The target is a restriction endonuclease from Halobaculum, possibly just one domain of it.

Target sequence: MSGTDRDAVEHVEPSGFPDLVAVLWRRQGWTVEPNALDDRLYAIERREAGAIERRALFAVYRSPGGAVDAAGVRDRARVELGPDGTTLATNAGFTPEAVDTAAAHGIDLVGPDDLARLVDALDARAVLDGTATDDERRRETSPDQGN

Starting minibinder: MGYSKEEIEEKISEFKEYLKKFIAEYKKNPEAAKRDLQWFQLALYSFRSSLKENGELTPEHEKLFEEMFSELEKLQ

Predicted structure:
Amino acid sequence: MSGTDRDAVEHVEPSGFPDLVAVLWRRQGWTVEPNALDDRLYAIERREAGAIERRALFAVYRSPGGAVDAAGVRDRARVELGPDGTTLATNAGFTPEAVDTAAAHGIDLVGPDDLARLVDALDARAVLDGTATDDERRRETSPDQGN
Amino acid sequence: MGYSKEEIEEKISEFKEYLKKFIAEYKKNPEAAKRDLQWFQLALYSFRSSLKENGELTPEHEKLFEEMFSELEKLQ
Repeated sequence: MSGTDRDAVEHVEPSGFPDLVAVLWRRQGWTVEPNALDDRLYAIERREAGAIERRALFAVYRSPGGAVDAAGVRDRARVELGPDGTTLATNAGFTPEAVDTAAAHGIDLVGPDDLARLVDALDARAVLDGTATDDERRRETSPDQGN
Repeated sequence: MGYSKEEIEEKISEFKEYLKKFIAEYKKNPEAAKRDLQWFQLALYSFRSSLKENGELTPEHEKLFEEMFSELEKLQ
């Protein structure tokens, strides 16, 4: 298996990061709908045991060397959505305080190591690299290696 | 990732227009509109957080956000 490393995720093109997150969740079986006002916030749904699970999914981009801190987690946890949960995916790391804050609010955290594993498992490296937008829309079986 | 002042003001205006829409829908059918308002609030807090993270949240912007939060609290 090719090894997508953490560094590749950390250096993702900023404008492409929300699309990468959306692709990864769709390939895990979620319906992913961008919010009308914030295209880095997704409403995601899946059917599980006859019930519909609905979650908020944030794609939080930070420049390399940055990290999501406790305030960033807290601000995205301010609204309780009943039985639905919240997932926060970032290309950057989390401070220890952010991890503690997420645990206190029941926020699922997905960091760059987790995203790297998903990219490999779900065959999304071209999306991560920013080369797949045209390739994936027009993709046949033959052109994906010629680059 | 930063926004220009014009982009921030346009987005705030968009939030204000959607807030009017959600208030009207809430008055017609609160149960049906409650879920949409919760998503709107989440988007609003997230956008404010993004501006703060980028050093782009001015006192003028903060006042506009607080006005919108106040309107939302009247519904709940």

All structures and binding changes described here are computational predictions, not experimental observations.

Problem: What does S46K, in the binder's second helix, do?

Solution: The modelled interaction gets much weaker. S46 hydrogen-bonds to target D38 and rests against target F58, whereas the mutant cannot be placed reliably. Lysine may be too long for this spot, despite the nearby acid.

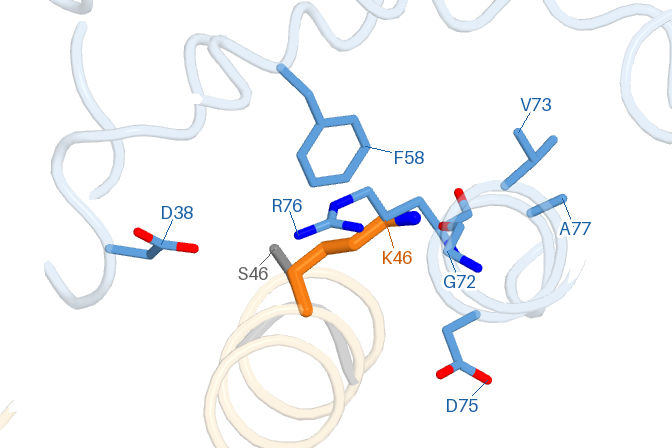
S46K overlaid on the incumbent's pose near target D38, F58 and R76, with the old side chain gray, the new one orange and target residues blue. Throughout, dashed lines are the polar contacts of just the one model drawn; only those that persist from model to model count as bonds in the text.

Problem: How does L42Y, on the same helix, fare?

Solution: Its predicted effect is strongly negative. L42 nestles among target L41, F58, R76, V79 and L81. No dependable pose emerges with tyrosine, whose ring and hydroxyl probably fit this largely hydrophobic site poorly.

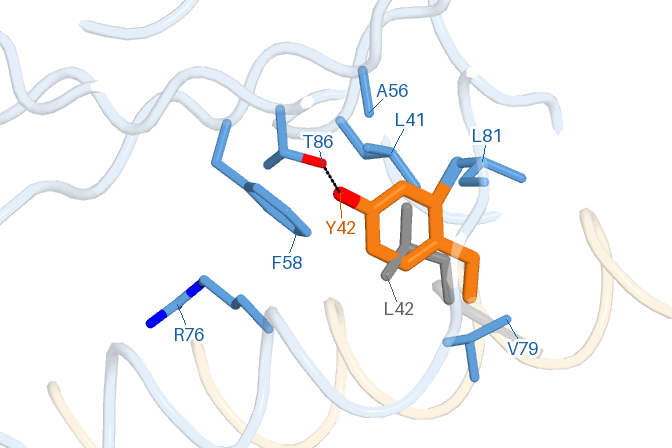
L42Y among target L41, F58, R76, V79 and L81.

Problem: What follows from F15L+F40K, in the first and second helices?

Solution: The modelled interaction weakens, and the binding geometry becomes uncertain. Both phenylalanines touch target L37. Losing hydrophobic cover for that leucine is a plausible cause, though neither mutation is tested alone.

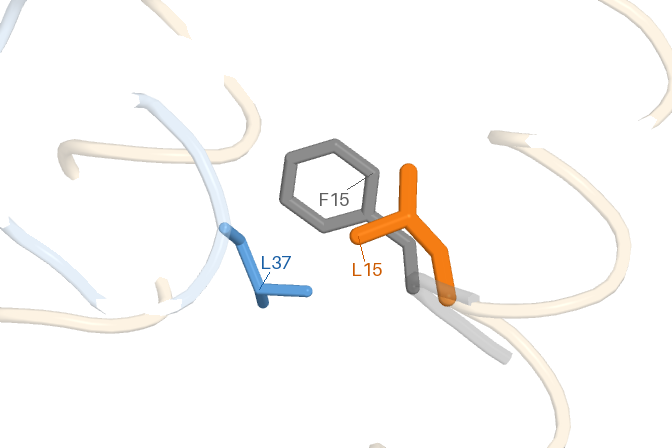
F15L overlaid on the incumbent's pose beside target L37.

Problem: What about Y3D+Q38H, in the N-terminal loop and second helix?

Solution: The predicted effect is negative. Y3 only grazes target R40, while Q38 lies against target V79 and L81. With no trustworthy pose for the mutant, the contacts cannot say which change matters.

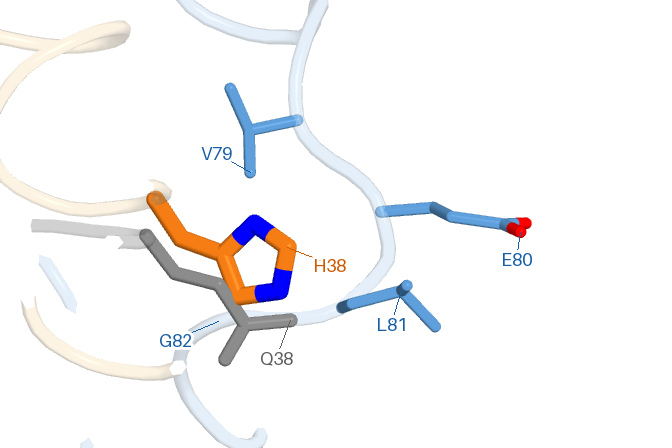
Q38H near target V79, E80 and L81.

Problem: What happens with S49D in the second helix?

Solution: A much weaker modelled interaction results, with no clear docking position. S49 hydrogen-bonds to target D75. A charged aspartate cannot donate that bond and would likely repel the target's acid.

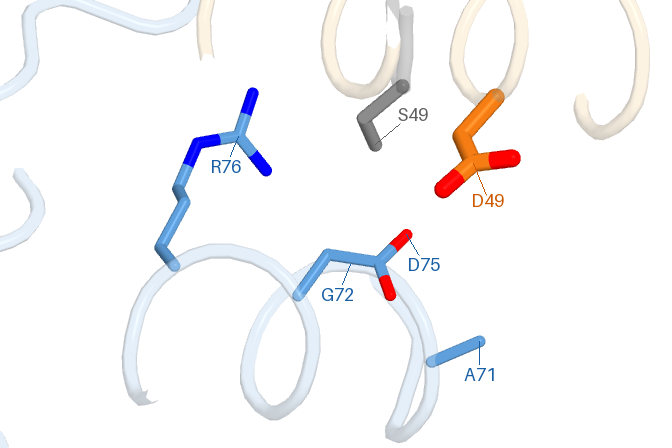
S49D near target G72, D75 and R76.

Problem: How does the second-helix pair R35T+E53K compare with the incumbent?

Solution: The predicted effect is sharply negative, and the mutant's placement is unresolved. R35 merely brushes target R54 and L81, but E53 forms a salt bridge with target R76. Charge reversal is a reasonable suspect, although this pair does not isolate it.

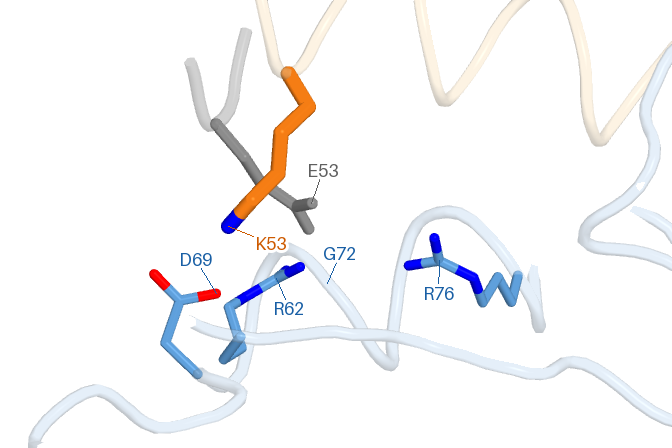
E53K near target R62, D69 and R76.

Problem: What does L42Y+E53A do on that helix?

Solution: The modelled interaction gets weaker, again without a reliable pose. Both the well-packed leucine and the acid that pairs with target R76 are replaced. The loss is nevertheless smaller than with L42Y alone, which the contacts do not explain.

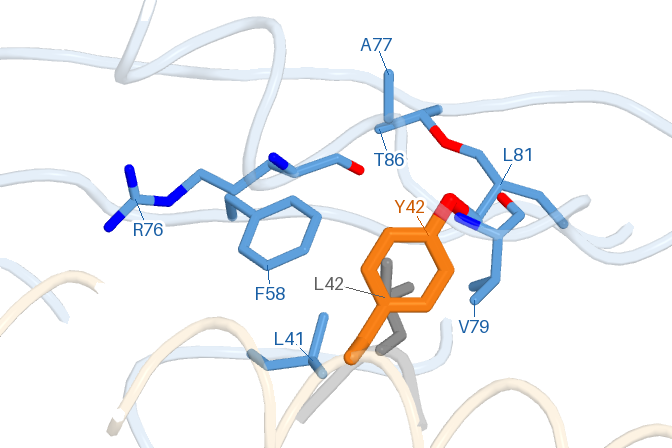
L42Y in the double mutant, with target L41, F58, V79 and L81.

Problem: How does Q41M+S46N, also in the second helix, turn out?

Solution: The modelled interaction gets stronger, and this mutant becomes the incumbent. M41 settles against target V79, which Q41 hardly reaches. N46 keeps serine's contacts with target D38 and F58 and adds a hydrogen bond to target R76. Unlike lysine, a compact amide can both donate and accept hydrogen bonds, which may suit this site. Either mutation, or both, could supply the gain.

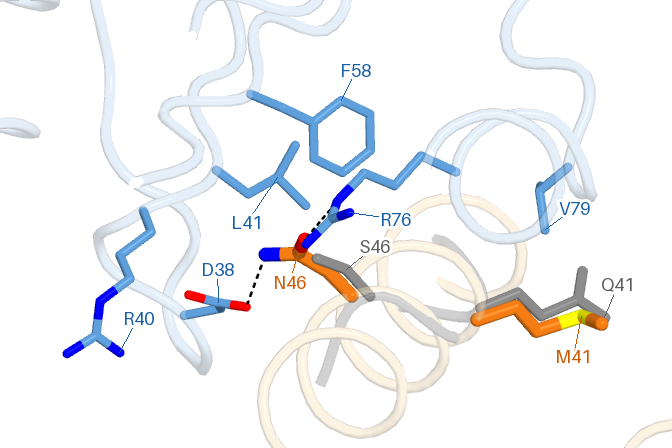
Q41M+S46N with target D38, F58, R76 and V79.

Problem: What is the effect of K11F in the first helix?

Solution: It is predicted to be strongly negative. K11 donates a hydrogen bond to the backbone of target L37. Phenylalanine's side chain cannot do so, which may be why the mutant finds no convincing pose.

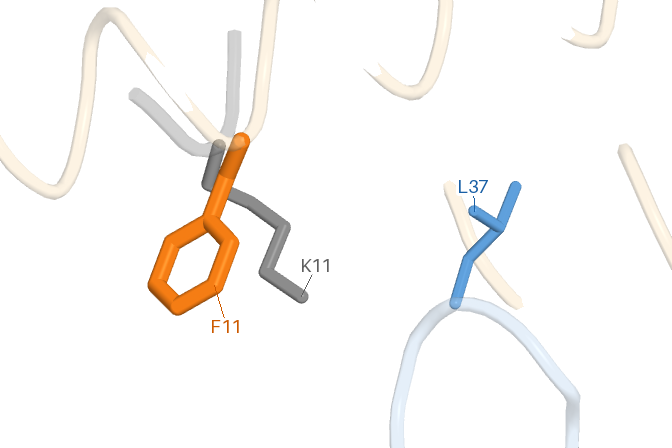
K11F beside target L37.

Problem: What does K5P do near the start of that helix?

Solution: The predicted effect is about neutral, so the incumbent stays. Neither residue makes lasting contact with the target, and proline is often tolerated in a helix's opening turn.

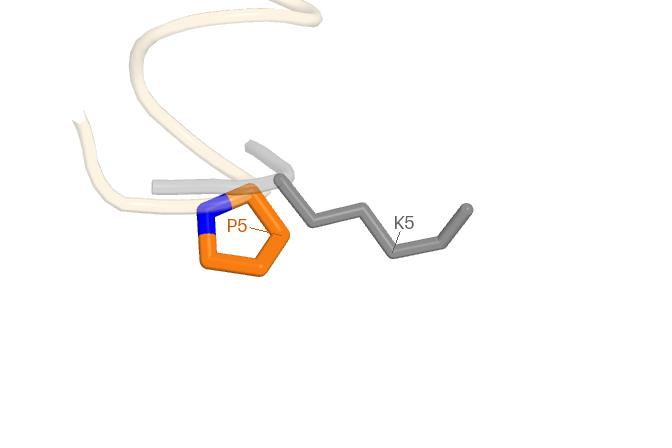
K5P, with no target residue near enough to be drawn.

Problem: How does W39V+Y45T, in the second helix, fare?

Solution: The modelled interaction becomes weaker. W39 spreads across target L41, Y42, A43, A56 and L81, of which valine reaches only L81. Y45 leans on target R78 and V79, while threonine touches target D75 instead. Binder N46 gains packing against target D38, but this apparently cannot offset the lost aromatic surface. Each mutation's share is unknown.

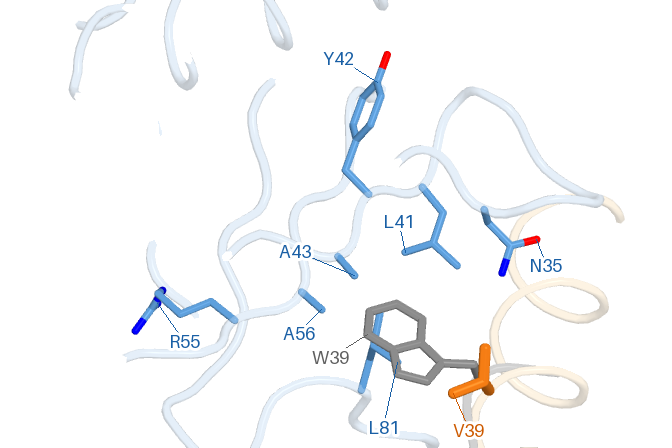
W39V among target L41, Y42, A43, A56 and L81.

Problem: What comes of N54H, late in the second helix?

Solution: The predicted effect is positive, and H54 is carried forward. N54 has no persistent target contact, whereas histidine just reaches target Y61, and binder S50 gains a hydrogen bond to target R40. The benefit may therefore be partly indirect.

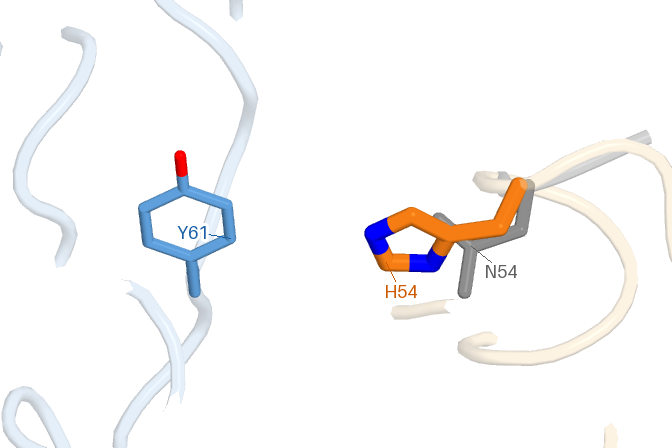
N54H beside target Y61.

Problem: What does G2L do in the N-terminal loop?

Solution: It strengthens the modelled interaction, giving a new incumbent. Glycine makes no stable contact, but leucine lies against target R40, whose long side chain offers some nonpolar surface. The backbones of binder F47 and E53 gain hydrogen bonds to target D38 and R62, respectively, and binder H54 gains one to the backbone of target Y61. Binder Y3 loses its packing against target R40, and binder S50 its bond to it. The gain may reflect this wider resettling.

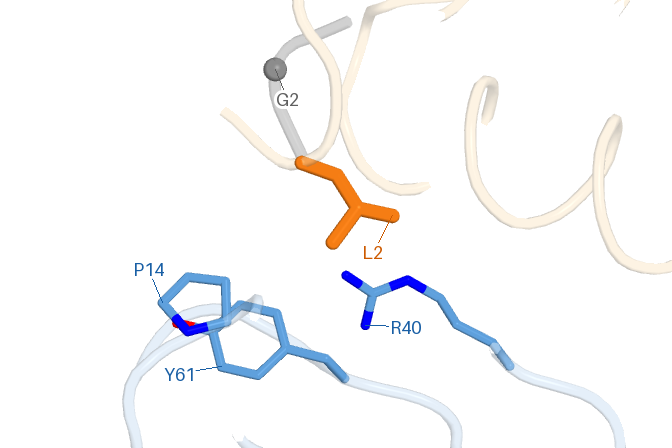
G2L near target P14, R40 and Y61.

Problem: How does E53Q, in the second helix, compare?

Solution: The modelled interaction gets far weaker. Glutamine still touches target R62, but the backbone hydrogen bond to it and the salt bridge with target R76 disappear. So do the newly gained contacts of binder L2, F47 and H54. Since the side chains are similar in size, the negative charge probably helps hold this arrangement together.

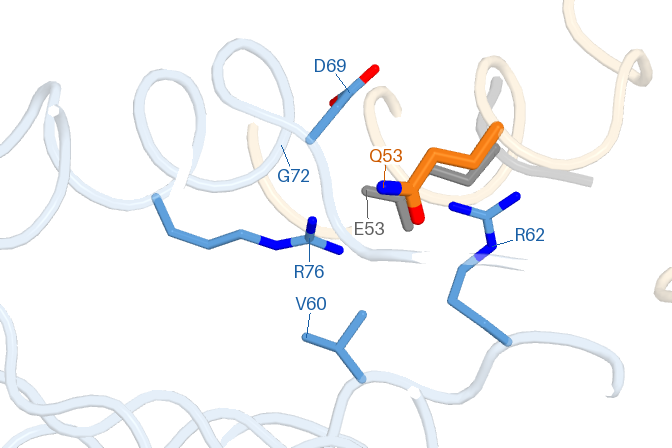
E53Q near target R62 and R76.

Problem: What happens with L2I in the N-terminal loop?

Solution: The predicted effect is negative. Isoleucine loses leucine's contact with target R40, and binder Y3 packs there instead. The backbone bond from binder F47 to target D38 also goes. Branching closer to the backbone may give the side chain a less suitable shape.

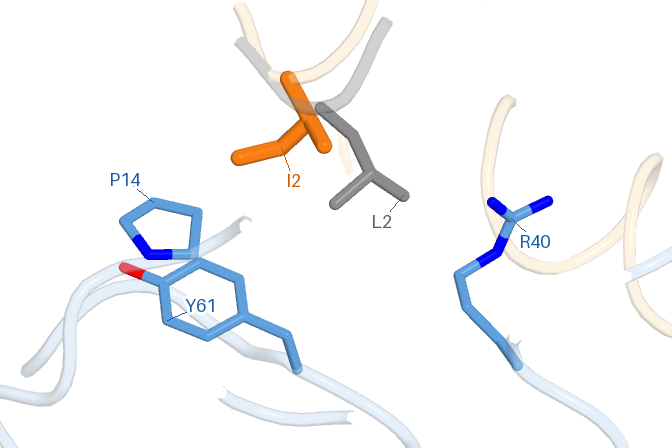
L2I near target P14, R40 and Y61.

Problem: What does A33M+Q38K do in the second helix?

Solution: The modelled interaction is essentially unchanged, and the incumbent stays. Binder position 33 has no consistent target contact either way. K38 preserves glutamine's contact with target V79 and its hydrogen bond to the backbone of target E80, and also touches target L81. Either long hydrogen-bond donor seems to serve.

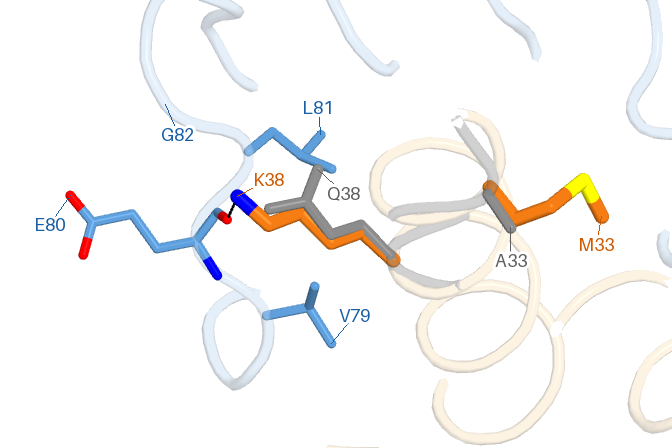
A33M+Q38K with target V79, E80 and L81.

The best design overall carries G2L+Q41M+S46N+N54H. Its interface is confidently modelled, and its predicted interaction is far stronger than the starting design's.

Final sequence: MLYSKEEIEEKISEFKEYLKKFIAEYKKNPEAAKRDLQWFMLALYNFRSSLKEHGELTPEHEKLFEEMFSELEKLQ

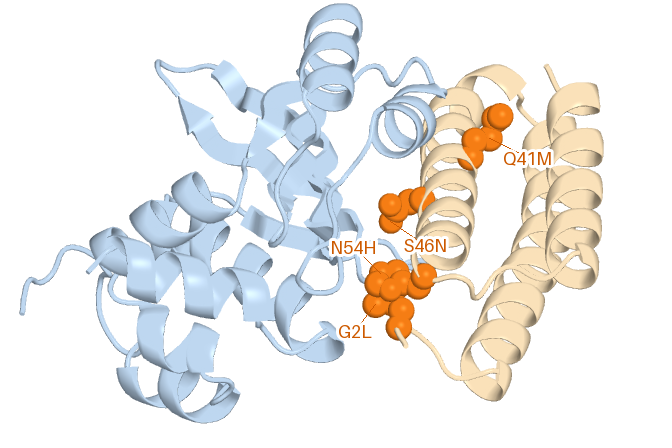
The whole final complex, with the target pale blue, the binder pale orange and the side chains changed from the start as orange spheres.

The predictions favor a binder whose second helix covers the target's hydrophobic surface. That means a broad aromatic at binder 39 against target L41, Y42 and L81, leucine at 42 against target V79 and L81, and tyrosine at 45 along target R78 and V79. Binder F15, Y18 and F40 surround target L37, while binder K11 bonds to its backbone. Support for the aromatics comes from contacts and paired mutations only.

At the polar part of the site, the predictions favor asparagine at binder 46 between target D38 and R76 (tested only together with M41), serine at 49 beside target D75, and glutamate at 53 opposite target R76. Histidine at binder 54 and leucine at 2 extend the interface to target Y61 and R40, respectively.

The changes they disfavor in the binder are tyrosine at 42, lysine at 46, aspartate at 49, phenylalanine at 11, isoleucine at 2 and, at least in the final arrangement, loss of the charge at 53. Proline at 5 and the pair A33M+Q38K are tolerated without predicted gain.